Minibinder mutations against inositol-phosphate phosphatase

The target is inositol-phosphate phosphatase/L-galactose 1-phosphate phosphatase/histidinol-phosphatase from Pseudomonadota.

Target sequence: MNHACPPACLALAHAMADAAAQVIRPHFRKRIAIDAKADSSPVTVADRDAESTMRRMIEAHFPDHGIRGEEFGSCRTDAEWVWVLDPIDGTKSFVSGSLAFGTQIALLHLGEPVLGIINQPITGERWVGTGGMAMLGGEAIRTSERTTLDQAILYTSALEQFDQPRHDRFSALAASVRFTRLSHDCYAAGLLALGGVDLLVESDVFDYDILPQLPIVQAAGGVVTDWDGEPLKDARSYATVLMAANGDLHRAALDVLCRT

Starting minibinder sequence: SDEEERRKLRDKVSDEVIKAVSRAALDAFEEADGDLEKFKKLFKEKLDEAEEEVKESGEEELYKAYKEMIEEELEKVENYKTLYMLLSEYLR

The predicted pose of the binder on its target:
């Protein structure tokens, strides 16, 4: 059995998601300084303030824990317990006023994600994955039972993430599914765990983009690998990611992605 | 149904109520040092103590109702799985 997330860490993660949401909400859909400098833009301020707040909470409750964060880097990364923080995943959605973004929190034990949170600060939707349970708003959720590609809904965050060979492989998969949607970032992983999305592919993503999603998607019944079918080991970045609602879809998607 | 009543109350509580509950849980975890039954006793005590914080926000009646719901579910907690479900339901 994998190590369970300590209950105190789960409680802190919920508190951090709440605190981040309070920081983020005032900046969303505000028409202030549309031509503001990049370092003072609403999304930049919201990201930095939310990460700073969560870091202070970790330091206050677990000063020996490590932190890997998007905005302020890493500390104590060799610690037994390491938090991985992405205050606003989907910054382009945030900037444009779309709800397709979220706060992502993971807790790693010796490199293994034992807790994942995706929190949508505006809608209050909160996905939690821990202890073999995937939840949305405290209620258990499961991935889709669709098993064939022609019934599958495929998401990816952006087409520009792919180099040409990966774009060709993605395009072959996209041609095989029911339809494809874009621009949902971490929210897509939440929809996959909920059973609305069947396949999710990404390329060239960082640890904080993906690691929070793993405990959620896997506990909901999903399968997560790279495009060679290998599990995602602890790393600071991942070249390719495939998430599927079940083993049948995973195998079918891999067959297409690997066809050369 | 009772489930619908719980959901409605959870949707009504403010960020300040949630913050008070979260603080009570974190303090109880720190003192219980991994003992589930000790945690359950301490959490109830910390929830009672937090009522003073909530009085300053003007939400005492709502907090009392929310606290009573949490305490009812806390009595049913037998292991870490049911504890995690309670935390995820009530710390949002």
């Amino acid at each position: 059995m994998n190590h369970a997330c300590p209950p105190a860490c789960l409680a802190l993660a919920h508190a951090m998601a709440d605190a981040a949401a309070q920081v983020i909400r005032p900046h969303f859909r505000k028409r202030i300084a549309i031509d503001a400098k990049a370092d003072s833009s609403p999304v930049t301020v919201a990201d930095r303030d939310a990460e700073s707040t969560m870091r202070r909470m970790i330091e206050a409750h677990f000063p020996d824990h490590g932190i890997r964060g998007e905005e302020f880097g890493s500390c104590r990364t060799d610690a037994e317990w390491v938090w991985v923080l992405d205050p606003i995943d989907g910054t382009k959605s945030f900037v444009s006023g779309s709800l397709a973004f979220g706060t992502q929190i993971a807790l790693l034990h010796l490199g293994e994600p034992v807790l994942g949170i995706i929190n949508q600060p505006i809608t209050g939707e909160r996905w939690v994955g821990t202890g073999g349970m995937a939840m949305l708003g405290g209620e258990a959720i499961r991935t889709s039972e669709r098993t064939t590609l022609d019934q599958a809904i495929l998401y990816t965050s952006a087409l520009e993430q792919f180099d040409q060979p990966r774009h060709d492989r993605f395009s072959a998969l996209a041609a095989s599914v029911r339809f494809t949607r874009l621009s949902h970032d971490c929210y897509a992983a939440g929809l996959l765990a909920l059973g609305g999305v069947d396949l999710l592919v990404e390329s060239d993503v960082f640890d904080y983009d993906i690691l929070p999603q793993l405990p959620i998607v896997q506990a909901a019944g999903g399968v997560v690998t790279d495009w060679d079918g290998e599990p995602l080991k602890d790393a600071r970045s991942y070249a390719t990611v495939l998430m599927a609602a079940n083993g049948d879809l995973h195998r079918a998607a891999l067959d297409v992605l690997c066809r050369t | 149904s009772d489930e619908e009543e719980r959901r409605k109350l959870r949707d009504k509580v403010s960020d300040e109520v949630i913050k008070a509950v979260s603080r009570a849980a974190l303090d109880a975890f720190e003192e219980a040092d991994g003992d589930l039954e000790k945690f359950k006793k301490l959490f109830k005590e910390k929830l009672d103590e937090a009522e003073e914080e909530v009085k300053e926000s003007g939400e005492e009646e709502l907090y009392k109702a929310y606290k009573e719901m949490i305490e009812e579910e806390l009595e049913k907690v037998e292991n870490y799985k049911t504890l995690y479900m309670l935390l995820s339901e009530y710390l949002r």

All structures and binding changes here are computed, not measured, and reflect how a predictive model rates each variant's interface.

The first step is S22Q, in the binder's second helix, where Ser22 only grazes the target's Ala15. The mutation is predicted to boost binding. Gln22 rests against Ala15 and hydrogen bonds to the target's Asp18, and the binder's Arg92 now touches Asp18 too. Glutamine probably helps because it is long enough to cover the alanine and still offer an amide to the carboxylate. This variant becomes the incumbent.

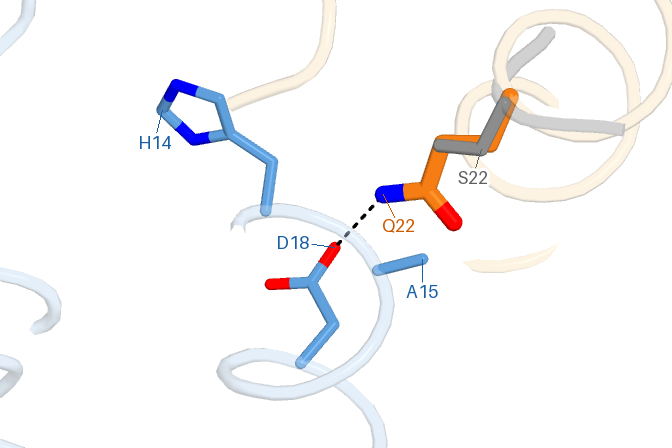
S22Q near the target's His14, Ala15 and Asp18, with the old side chain in gray, the new one in orange and target residues in blue. Here and below, any dashes link polar atoms that lie close in one sampled model; the discussion ignores those that don't recur across predictions.

Next comes L26I, a turn further along the same helix. Leu26 lies against the target's Ala11, Leu12 and His61. Predicted affinity falls sharply. Ile26 reaches the same residues, and the only contact lost is between the binder's Arg92 and the target's Asp18, so the contacts do little to explain the size of the drop. Isoleucine branches closer to the backbone, which may alter the fit. Leu26 stays.

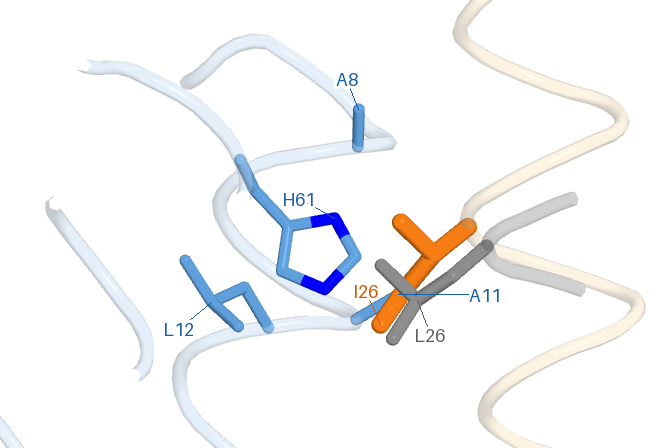
L26I beside the target's Ala8, Ala11, Leu12 and His61.

The third step pairs R10F with L26I. In the incumbent, Arg10 of the first helix just brushes the target's Gly137, while Leu26 covers Ala11, Leu12 and His61. The pair scores far below the incumbent, and the model cannot place the binder with confidence. Since L26I alone already causes a large predicted loss, the part played by Phe10 is unclear. Neither mutation is kept.

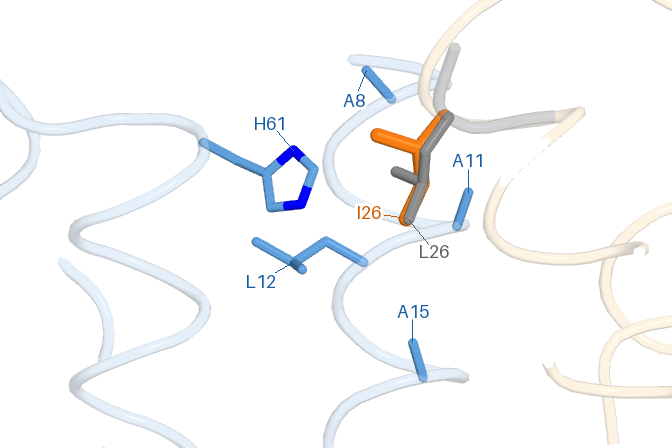
L26I in the R10F/L26I variant, with the target's Ala8, Ala11, Leu12, Ala15 and His61.

R92N changes the binder's C-terminal residue. Arg92 leans on the target's Asp18 and Arg126 and makes a backbone hydrogen bond to the latter. This variant is expected to be a much weaker binder and is set aside. No reliable bound arrangement emerges. Asparagine could in principle keep a backbone bond, so the likelier loss is arginine's long reach and its positive charge near Asp18.

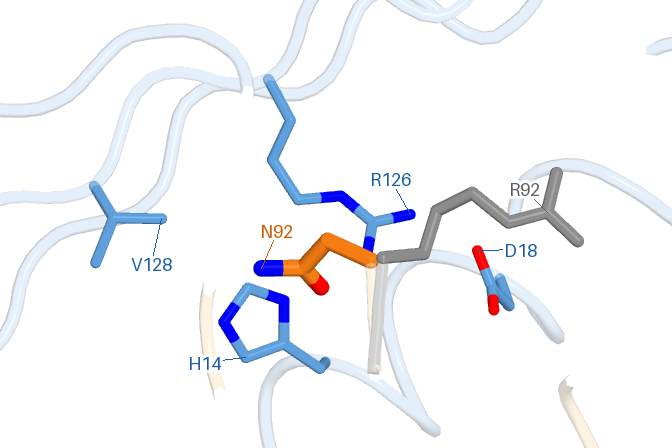
R92N overlaid on the incumbent's pose, with the target's His14, Asp18, Arg126 and Val128.

Step five is Q22L, replacing the binder glutamine that contacts the target's Ala15 and hydrogen bonds to Asp18. Predicted binding is greatly reduced, and the binder's placement becomes uncertain. Leucine might suit the alanine, but it would put a nonpolar group beside a carboxylate with no hydrogen bond in return. That may be why it fares badly where even the small, polar serine is tolerated. Gln22 is retained.

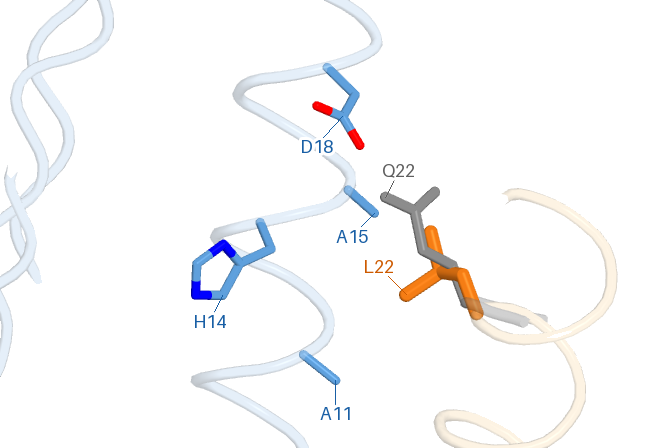
Q22L with the target's Ala11, His14, Ala15 and Asp18.

K19H alters the second helix at Lys19, which hydrogen bonds to the target's own Gln22. The mutation is predicted to diminish binding. His19 makes only glancing contact with the target's Asp18 and Gln22, and the binder's Arg92 slips off Asp18. A short, rigid ring may fit this polar spot less well than a flexible chain. The incumbent is unchanged.

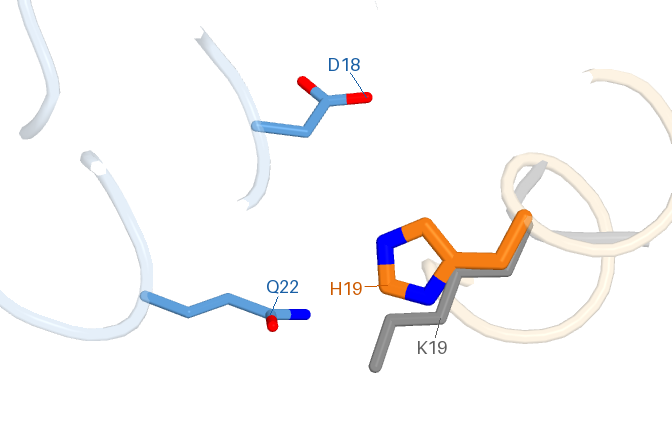
K19H near the target's Asp18 and Gln22.

With Q22F, an aromatic ring replaces the binder's Gln22, the partner of the target's Ala15 and Asp18. The variant scores well below the incumbent and has no dependable docked structure. Like leucine, phenylalanine cannot donate a hydrogen bond to Asp18, and its bulk may also crowd the target helix. The mutation is discarded.

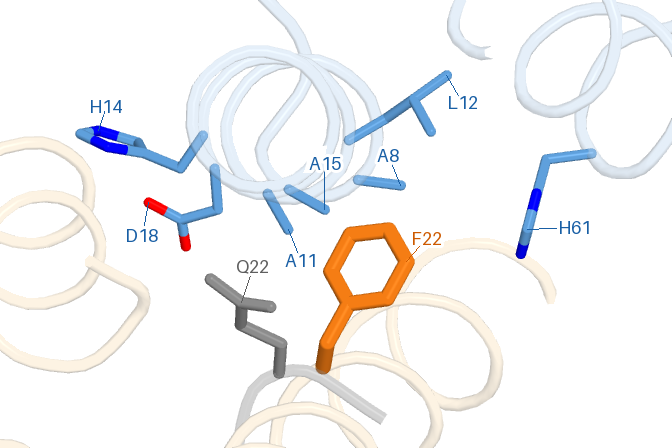
Q22F among the target's Ala8, Ala11, Leu12, His14, Ala15, Asp18 and His61.

Step eight tries L26Y where the binder's leucine meets the target's Ala11, Leu12 and His61. Predicted affinity falls steeply, and the model does not settle on a binding mode. Tyrosine is probably too large for the space between the helices, and it brings a hydroxyl to a mostly nonpolar patch. The incumbent keeps Leu26.

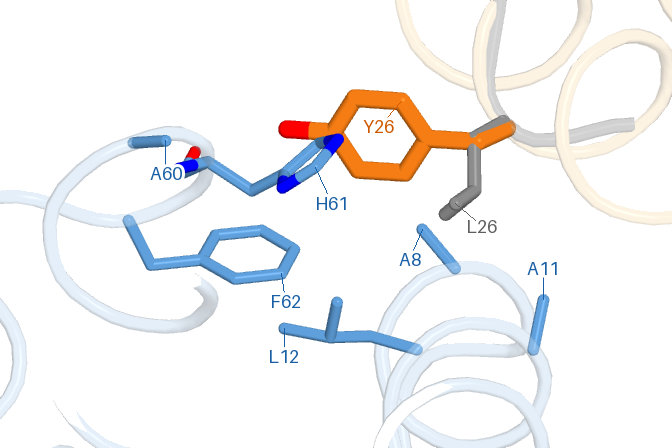
L26Y superimposed on the incumbent's pose, with the target's Ala8, Ala11, Leu12, Ala60, His61 and Phe62.

L91D lies in the short tail after the binder's fifth helix, where Leu91 sits against the target's Ala11 and His14. Predicted binding is severely reduced, with no trustworthy model of the complex. Aspartate would take away the hydrophobic cover on those residues and partly bury a negative charge near the target's Asp18, and both are likely to be costly. Leu91 remains.

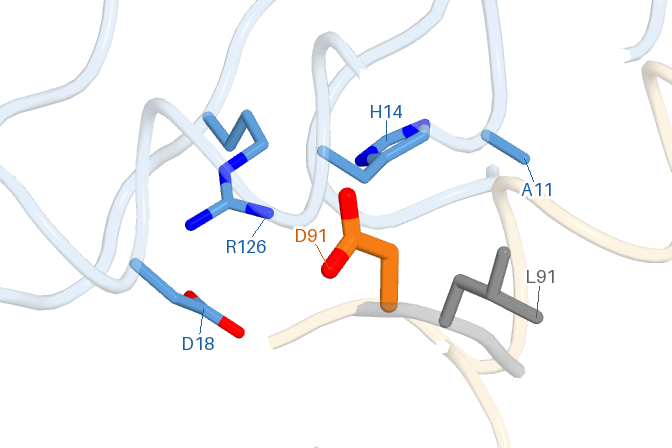
L91D laid onto the incumbent's pose, with the target's Ala11, His14, Asp18 and Arg126.

The tenth step is F29L, in the second helix. The ring of Phe29 spans the target's Pro7, Ala8 and Ala11. The result is expected to be a far weaker binder. Leu29 still touches Pro7 and Ala8 but falls short of Ala11. Elsewhere, the binder's Glu30 hydrogen bonds to the target's His61, while its Arg92 leaves Asp18, bonds to the backbone of Gly124 and comes close to the like charge of Arg126. These small target side chains seem to need a broad ring to cover them, and Phe29 is kept.

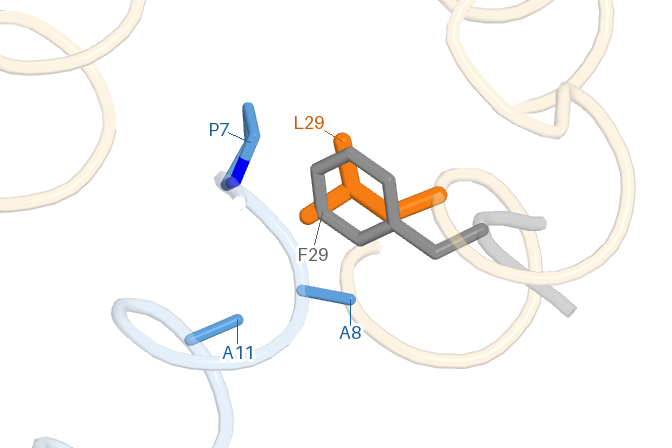
F29L against the target's Pro7, Ala8 and Ala11.

The following step combines L26I with E89R. Leu26 contacts the target's Ala11, Leu12 and His61, and Glu89, in the fifth helix, scarcely reaches the target's Gly138. Together the mutations are predicted to boost binding. Ile26 holds Ala11 and Leu12 but lets go of His61. Arg89 lies against Gly138, hydrogen bonds to its backbone and forms a salt bridge with Glu139. That glutamate also gains a salt bridge from the binder's Arg6 and a contact from its Glu3. This variant differs from the much poorer L26I variant only by E89R, so the charge reversal accounts for the recovery, probably by replacing repulsion near Glu139 with attraction. Whether Ile26 is any better than leucine alongside Arg89 is untested. Both mutations pass into the new incumbent.

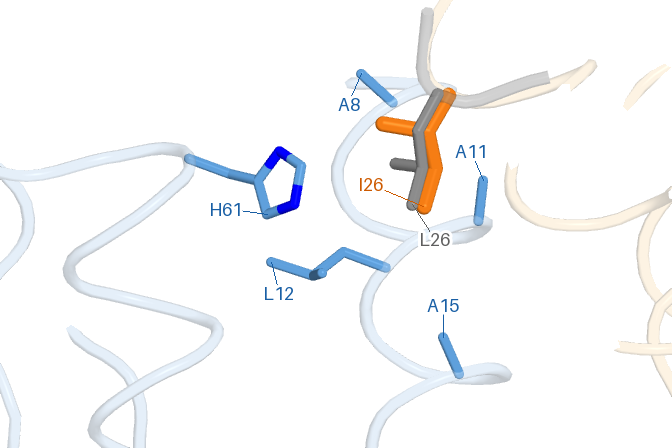
L26I in the L26I/E89R variant, with the target's Ala8, Ala11, Leu12, Ala15 and His61.

E30M is in the second helix, where the incumbent's Glu30 hydrogen bonds to the target's His61. It scores below the incumbent. Met30 gives up that bond and settles against the target's Phe62. The new nonpolar contact apparently does not make up for the polar one, so Glu30 stays.

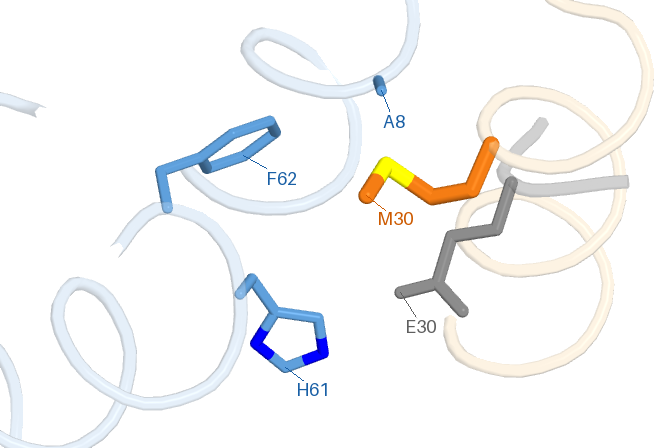
E30M near the target's Ala8, His61 and Phe62.

Step thirteen, L91Q, puts a neutral amide in place of the binder leucine that covers the target's Ala11 and His14. Predicted affinity falls a long way. Gln91 keeps His14 but loses Ala11. The binder's Ile26 picks up the target's His61, and its Arg10 loses a hydrogen bond to the backbone of Gly137. With aspartate and glutamine both predicted to do badly here, the problem is probably the loss of hydrophobic packing more than charge alone. The mutation is dropped.

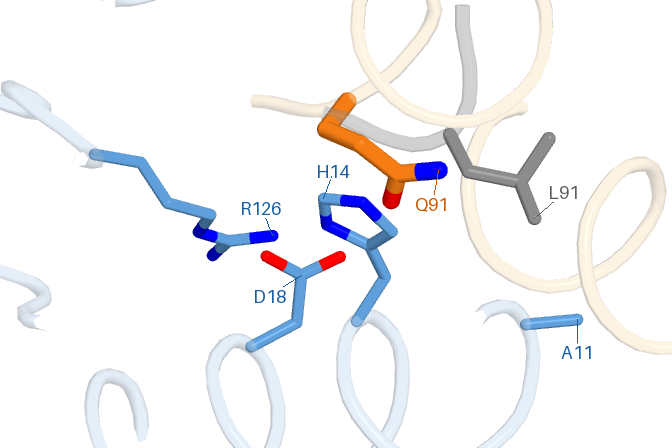
L91Q with the target's Ala11, His14, Asp18 and Arg126.

K19Q replaces the binder's Lys19, which hydrogen bonds to the target's Gln22. Predicted binding is improved. Gln19 only skims that residue and gains no new partner, so the contacts do not explain the result. Histidine and glutamine both give up the bond and the charge, yet have opposite outcomes, which suggests that neither loss is decisive. Glutamine's flexibility and greater helix propensity may matter. This variant takes over as the incumbent.

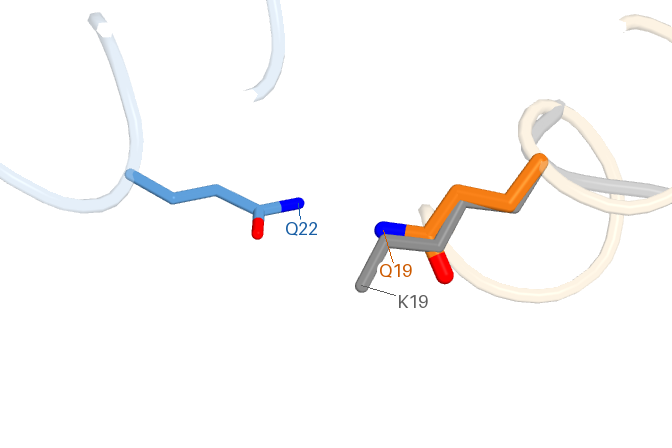
K19Q facing the target's Gln22.

Step fifteen makes R7H and R89K together. Arg7, in the first helix, lightly touches the target's Leu136 and Glu139. Arg89 contacts Gly138, hydrogen bonds to its backbone and forms a salt bridge with Glu139. The pair is predicted to diminish binding greatly. His7 has no consistent target contact, and Lys89 still touches Gly138 but makes neither polar interaction. The binder's Met85 gains the target's Met135, but its Leu87 loses Pro7 and its Arg92 loses backbone hydrogen bonds to His14 and Arg126. Lysine may lack the reach and bonding geometry of arginine, although the effects of these mutations cannot be separated. Neither is carried forward.

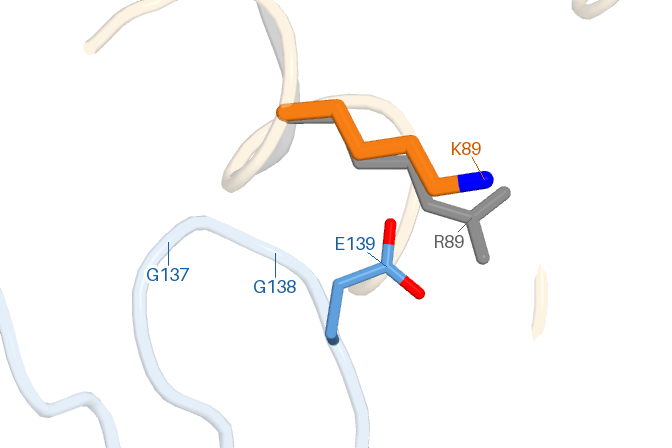
R89K in the R7H/R89K variant, with the target's Gly137, Gly138 and Glu139.

The best design overall carries K19Q, S22Q, L26I and E89R. It has a confidently modelled interface and is expected to be a much stronger binder than the starting design.

Final sequence: SDEEERRKLRDKVSDEVIQAVQRAAIDAFEEADGDLEKFKKLFKEKLDEAEEEVKESGEEELYKAYKEMIEEELEKVENYKTLYMLLSRYLR

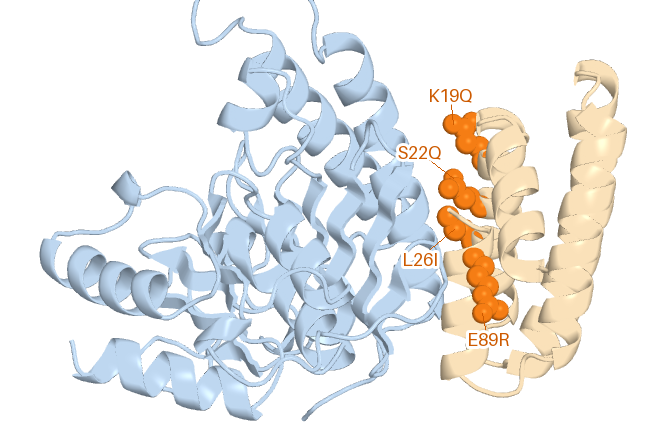
The final complex, with the target in pale blue, the binder in pale orange and side chains that differ from the start as orange spheres.

The predictions favor a binder that covers the target's N-terminal helix, from Pro7 to Ala15, with well-fitted hydrophobic side chains. That means a broad aromatic ring at binder position 29, leucine at 91, and a medium aliphatic residue at 26, where isoleucine fares well only alongside Arg89. The binder's Tyr80, Leu83, Tyr84 and Leu87 also gather around the target's Pro7, and its Lys81, Tyr84 and Met85 meet Met133. Binder Ser88 and Asp15 hydrogen bond to the target's His14 and Gln22, respectively. These supporting positions are never mutated, so their preferences are untested.

Around this core, the predictions favor polar side chains that reach their partners: binder Gln22 and Arg92 for the target's Asp18, Arg89 for Gly138 and Glu139, with support from Arg6, and Glu30 for His61. Glutamine is preferred at binder position 19, for unclear reasons. They disfavor nonpolar residues at 22 or 30, histidine at 19, tyrosine at 26, a smaller side chain at 29 or 92, a polar one at 91, and an acid at 89 near the target's Glu139.